# Side-chain requirements for a minibinder against Mu-like prophage protein gp37

The site on bacterial Mu-like prophage protein gp37 poses a problem of mixed chemistry. Aromatic and aliphatic side chains line a sheet and its neighbouring helices, with charged and polar groups around them. A binder has to cover the nonpolar surface while leaving those groups a hydrogen-bond partner or access to water.

Target sequence: MIAVIEEAIKHRLAAAALPYKPTIATYGGEFDAGLEQVVRRFPALWVAFDHDGPGKAINTAKDVWHIPATFVVMVGARNLRSEAAPRQGDGRNVGTYRMIADVRRLLTGQDLGLEIDPFTPGRARTVVSASLRSQAVSAFALEWHTVYPLRLREPDAPEPPLLERVGLNYHLLPDDGVPDAADLVALQGDKP

Starting minibinder, 63 residues: SSSFALNKSDFSPMALAMALTLLFAIAKDEGDDERAKEYLRQAIEAAKKGGFDEKLKKLEKYQ

The two are predicted to dock like this:
Amino acid sequence: MIAVIEEAIKHRLAAAALPYKPTIATYGGEFDAGLEQVVRRFPALWVAFDHDGPGKAINTAKDVWHIPATFVVMVGARNLRSEAAPRQGDGRNVGTYRMIADVRRLLTGQDLGLEIDPFTPGRARTVVSASLRSQAVSAFALEWHTVYPLRLREPDAPEPPLLERVGLNYHLLPDDGVPDAADLVALQGDKP
Amino acid sequence: SSSFALNKSDFSPMALAMALTLLFAIAKDEGDDERAKEYLRQAIEAAKKGGFDEKLKKLEKYQ
């Protein structure tokens, strides 16, 4: 579930096609391209899972738990025009204040088409360093809160209605995602 | 130097690792080897404490 949510955040930010064309990566993906490339890829967004829990059982059987989770989106921008320009932009180059507002607009109240609570914005924390200021870089870490379900029992397989559709090869359920077919509990399309 | 100090109490464990990695990349680009080495050391420490094993392996390649 965590990896699905992390990729969904990244996909949501990418699909927005923000006009300043930020690079968008999961934290760690930039290591594969070389960390020296980071300074050439501003403006940028990085996504990571931070932590989850503690869980809360939501039913009497205690086989469904809600797990609160926190994700981080870090925003970064560089602008040499003035002391304020990395934060405020200058009409041509984006600042981190606009990036924060855009990320908040894109994620707040969104479940991303997943079985999760809509995201709520958490703390925004500035990265303070003499190195960042001397390089005219602004960076903020933005926390994002959701809740996802932990299900300890596989749902019962629905008893299929037996229809007499002899010789029809058609795909009522085109999903190929149930190789552990012993459980047969494909609730795909039942409740999104 | 004292300029290496990031206020770690203001960050979640992952946000700390991400911030220190950014600081490492910037210091490396400046050619400030002493700051880069210290930020990398702190980023590795944060990844160890958080149990971020995949990120830790990637950071250690830069030592």

All structures here are computed rather than measured, so every effect on binding is a prediction.

Binder helix 1 lies across the site, with further contacts from the preceding loop and helices 2 and 3. Each variant is made from and compared with the reference, the best design so far, initially the starting sequence.

## The polar rim

For Y39F, predicted affinity is about maintained. Binder Tyr39 in helix 2 hydrogen-bonds to target Ser129, whereas phenylalanine, lacking the hydroxyl, rests against target Ser131. The bond appears dispensable when the ring remains. The reference is unchanged.

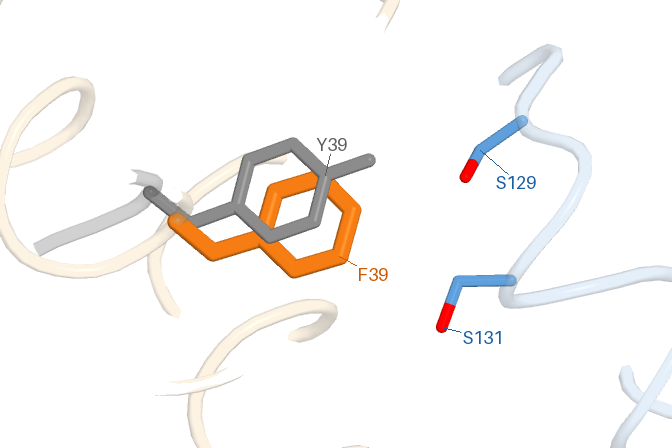
Y39F beside target Ser129 and Ser131, with the old side chain gray, the new one orange and target residues blue. Throughout, dashed lines are the polar contacts of just the one model drawn; the discussion ignores those that don't recur across predictions.

On this prediction, E30L would make binding little different, and it is not retained. Binder Glu30, at the end of helix 1, hydrogen-bonds to target Ser134 and Gln135. Leucine instead lies against target Leu132 and Gln135, while binder Asp29 gains a salt bridge to target Arg78. These gains may offset the lost bonds.

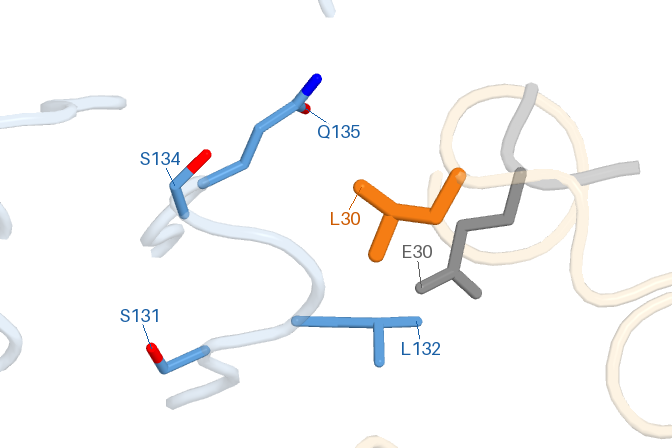
E30L with target Leu132, Ser134 and Gln135.

E30D yields a binder modelled to grip about as firmly as the reference, which stays. The shorter acid keeps the hydrogen bond to target Gln135 but loses that to Ser134. Together with the leucine result, this suggests a tolerant position.

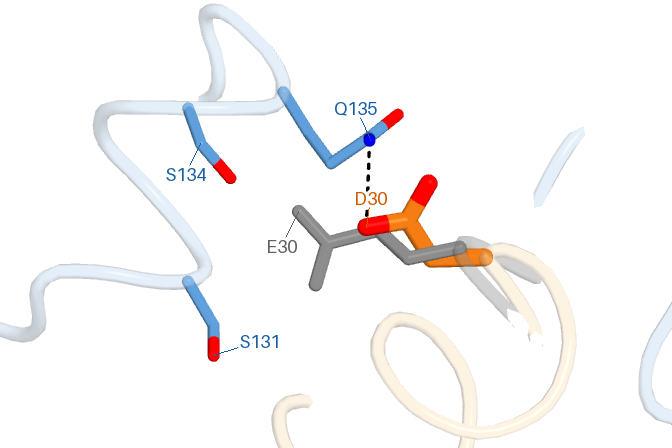
E30D with target Ser131, Ser134 and Gln135.

## The central helix and its flanks

There is reason to expect that L23P+F24Y makes binding far weaker, and the pair is discarded. In the reference, binder Leu23 touches target Val127, Ser129 and Leu132, and binder Phe24 meets target Leu35. The variant cannot be placed reliably on the target. Proline lacks an amide hydrogen and plausibly disrupts helix 1, although its effect is not separated from the tyrosine's.

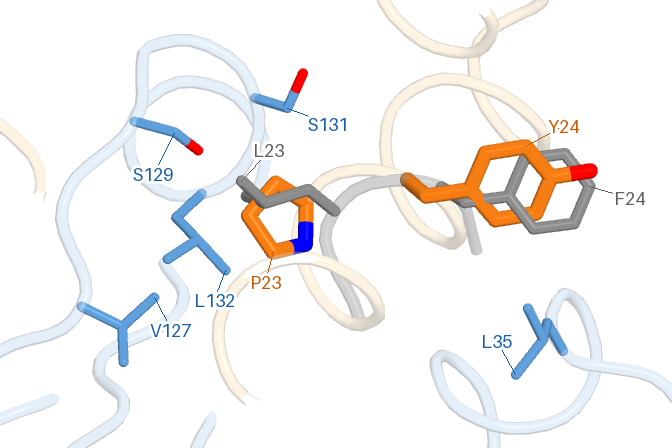
L23P+F24Y with target Leu35, Val127, Ser129 and Leu132.

With M14G, computed affinity is roughly maintained. Binder Met14, early in helix 1, contacts target Tyr27, Ala48, Phe49 and Asp50, while glycine retains only the backbone hydrogen bond to Asp50. The contacts do not explain why losing so much packing costs so little. The reference keeps methionine.

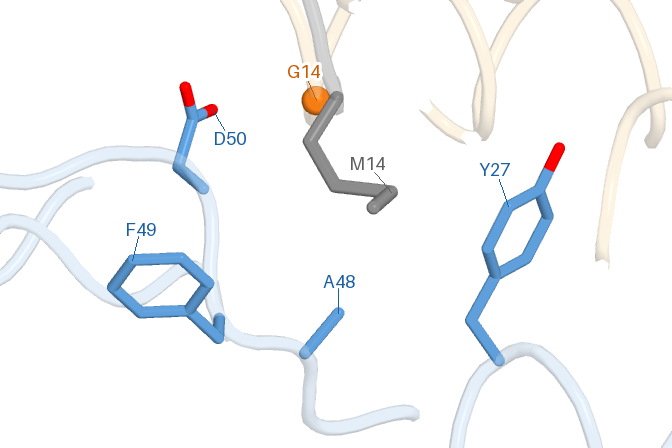
M14G with target Tyr27, Ala48, Phe49 and Asp50.

As modelled, L22V+Y39M would weaken binding, so neither substitution is kept. Binder Leu22 contacts target Leu132, whereas valine meets target Trp46 and Met74. Binder Met39 loses the tyrosine's bond to target Ser129 and finds no lasting partner. Because Y39F tolerates losing that bond, likelier causes are the missing ring or the short, branched valine, which suits helices less well.

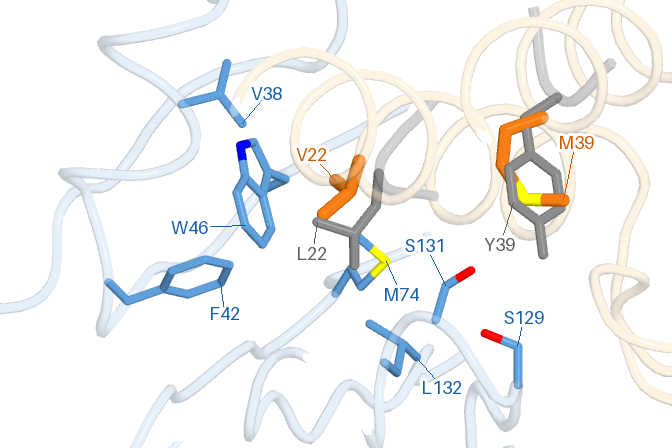
L22V+Y39M with target Trp46, Met74, Ser129 and Leu132.

F11K+L59I gives a binder predicted to hold less firmly than the reference, and it is set aside. Binder Phe11, in the loop, lies against target Arg125, Val127 and Ala141, but lysine only grazes the like-charged Arg125. The binder shifts, and its Met14 loses the backbone bond to target Asp50. In helix 3, binder Ile59 preserves the leucine's contact with target Phe31. This points toward the lost ring as the cause, without isolating it.

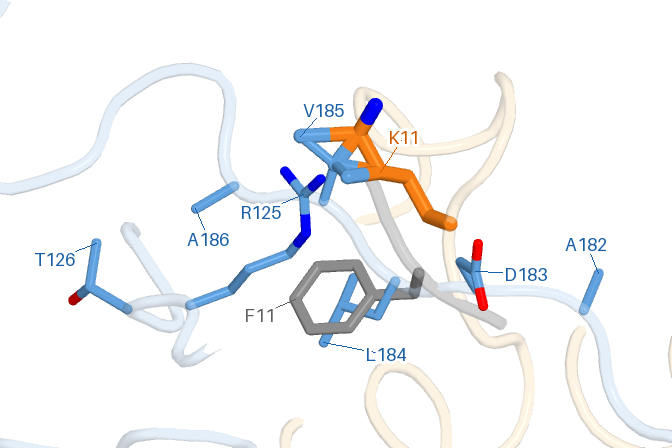
F11K with target Arg125 and Thr126.

T21I+Y62L can be expected to weaken binding, and it is not carried forward. Binder Thr21 hydrogen-bonds to target Tyr27, and binder Tyr62 in helix 3 to the backbone of target Leu35. Both replacements contact target Phe31 but give up these bonds and the packing against Leu35. Either hydroxyl may therefore be useful, even in largely hydrophobic surroundings.

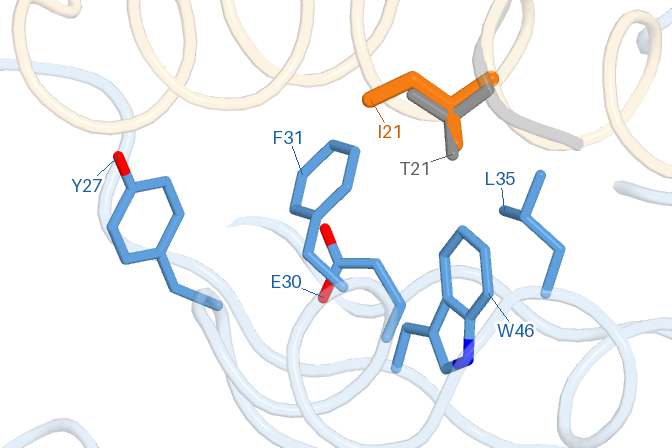
T21I with target Tyr27, Phe31 and Leu35.

## The loop and the far end of helix 1

For S12V, modelled affinity is essentially maintained, leaving the reference in place. Binder Ser12 in the loop hydrogen-bonds to target Asp50, while valine touches target Asp50 and Glu143 without that bond. Added packing may compensate for the missing hydroxyl.

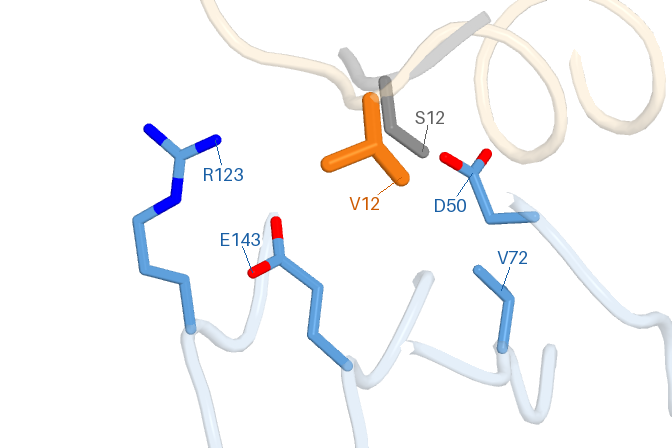
S12V with target Asp50 and Glu143.

On this prediction, D29Y would make binding stronger, and the variant becomes the reference. Binder Asp29, late in helix 1, rests against target Val39, and tyrosine extends that contact to target Gln135. An aromatic ring probably suits the nonpolar valine better than a carboxylate, which is costly to remove from water. The gain comes although binder Lys58 and Leu59 lose contact with target Phe31.

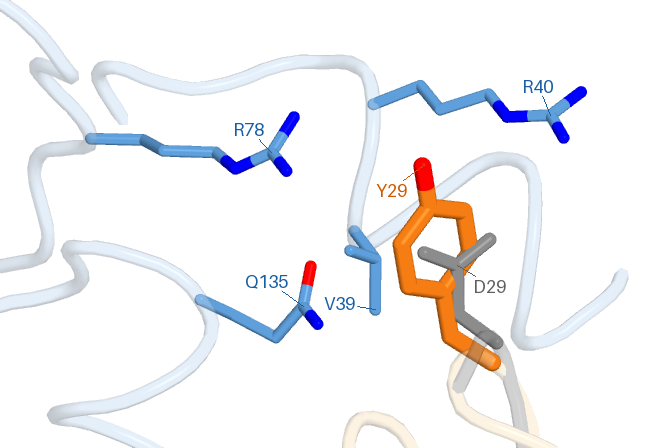
D29Y with target Val39 and Gln135.

P13R+I26F yields a binder expected to grip less firmly than the reference, which is retained. Binder Pro13 only brushes target Asp50, whereas arginine forms a backbone hydrogen bond to it. Binder Ile26 meets target Ser131, Leu132 and Gln135, and phenylalanine gives up Ser131 while adding target Val39, Phe42 and Val137. These richer contacts do not explain the result. Crowding by the ring or loss of proline's rigidity at the helix start could contribute.

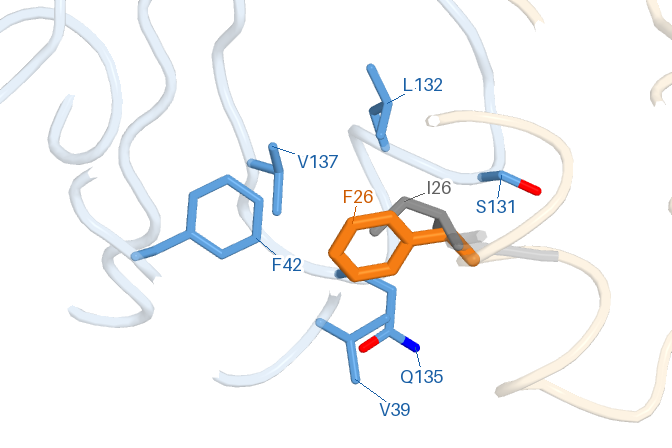
I26F with target Val39, Phe42, Leu132, Gln135 and Val137.

There is reason to expect much weaker binding from F11Y+I26T, and the pair is dropped. Binder Tyr11 keeps target Arg125 and hydrogen-bonds to the backbone of target Thr126, but loses the phenylalanine's contacts with Val127 and Ala141. Binder Thr26 surrenders the isoleucine's packing and scarcely reaches target Val39. Both substitutions add polarity where nonpolar contacts are lost, and either could dominate.

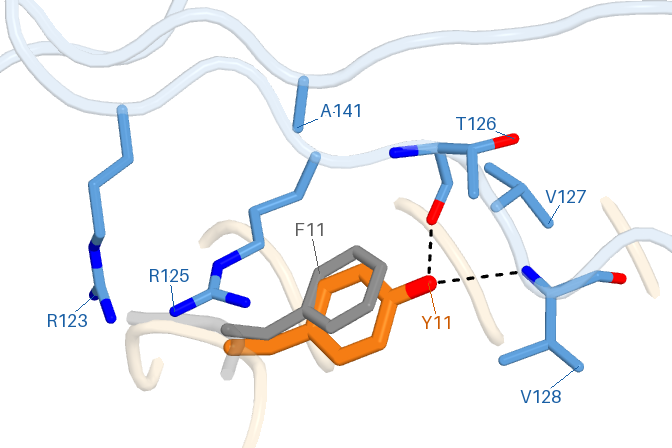
F11Y with target Arg125, Thr126, Val127 and Ala141.

## The sheet face and the patch around target Tyr27

With A5V+A19D, predicted affinity worsens sharply, and the reference stands. Binder Ala5 in the loop has only a marginal contact with target Val128, and valine has no persistent one. Binder Ala19 in helix 1 sits against target Val127. Aspartate stays there and adds a salt bridge to target Arg125, but binder Asp10 loses its backbone bond to that arginine and binder Phe11 leaves Val127. A charge at this nonpolar contact may disturb the loop and cost more than the salt bridge returns, although A19D is not examined alone.

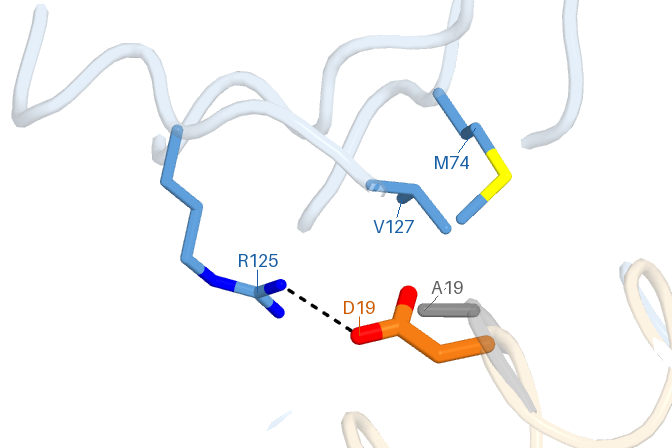
A19D with target Met74, Arg125 and Val127.

As computed, A17L+K55Y would strengthen binding, and both substitutions join D29Y in the reference. Binder Ala17 in helix 1 makes a backbone hydrogen bond to target Tyr27, whereas leucine packs against that residue. In helix 3, binder Lys55 already touches Tyr27, and tyrosine also covers target Gly28. Binder Lys58, Leu59 and Tyr62 gain contact with target Phe31. Fuller burial of this aromatic patch plausibly explains the pair's effect.

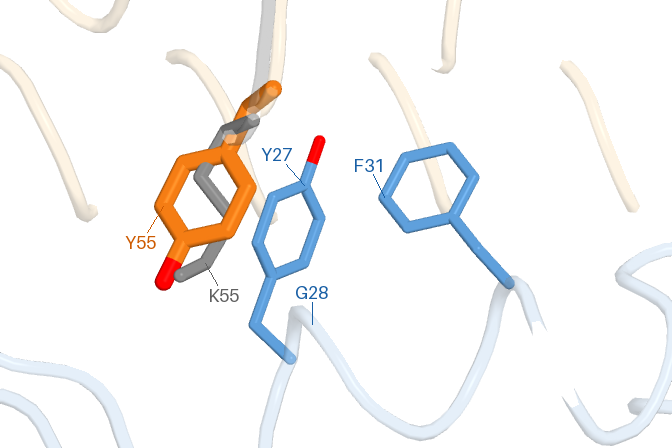
K55Y with target Tyr27, Gly28 and Phe31.

S12T+A15G yields a binder predicted to grip more firmly than the reference, and both are adopted. Binder Thr12 combines serine's hydrogen bond to target Asp50 with the packing against target Asp50 and Glu143 seen for valine. Binder Gly15 trades alanine's contact with target Val72 for a backbone bond to Asp50. Closer engagement of this acid may account for the gain, but neither substitution can be credited alone.

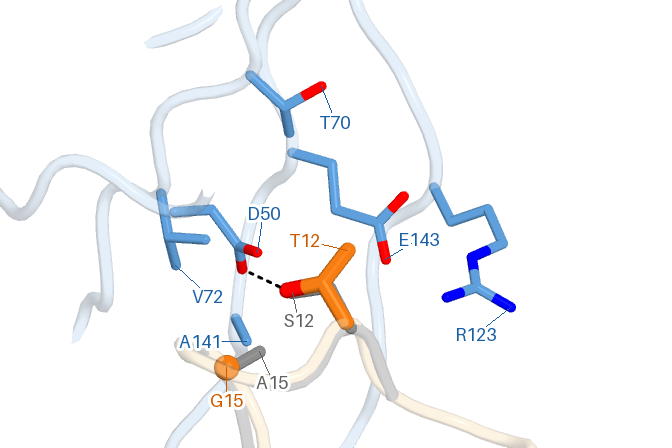
S12T+A15G with target Asp50, Val72 and Glu143.

## The whole interface

The best design carries S12T+A15G+A17L+D29Y+K55Y. It is predicted to bind far better than the start, and its interface is modelled with confidence.

Final sequence: SSSFALNKSDFTPMGLLMALTLLFAIAKYEGDDERAKEYLRQAIEAAKKGGFDEYLKKLEKYQ

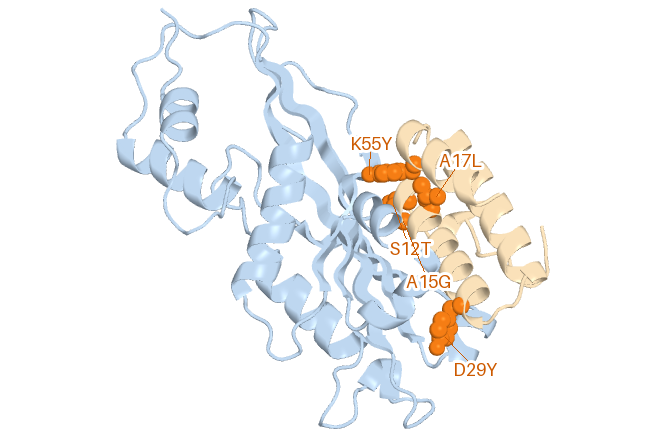
The final complex, with the target pale blue, the binder pale orange and side chains that differ from the start as orange spheres.

The predictions favor an unbroken helix with a largely nonpolar face. Binder Leu22, Leu23 and Ile26 gather around target Leu132, while binder Phe11 and the small Ala19 cover target Val127. Binder Met18, never varied, lies against target Trp46 and Met74. Around this core they favor tyrosine at binder position 29, leucine at 17 together with tyrosine at 55, and threonine at 12 together with glycine at 15. The hydroxyl-bearing binder Thr21 and Tyr62 appear worth keeping, whereas binder positions 14 and 30 tolerate the replacements examined and 39 accepts phenylalanine.

The predictions disfavor proline in the middle of helix 1, charge at binder position 19, added polarity at 11, and a polar or bulkier residue at 26. Each of these cautions is inferred from paired substitutions.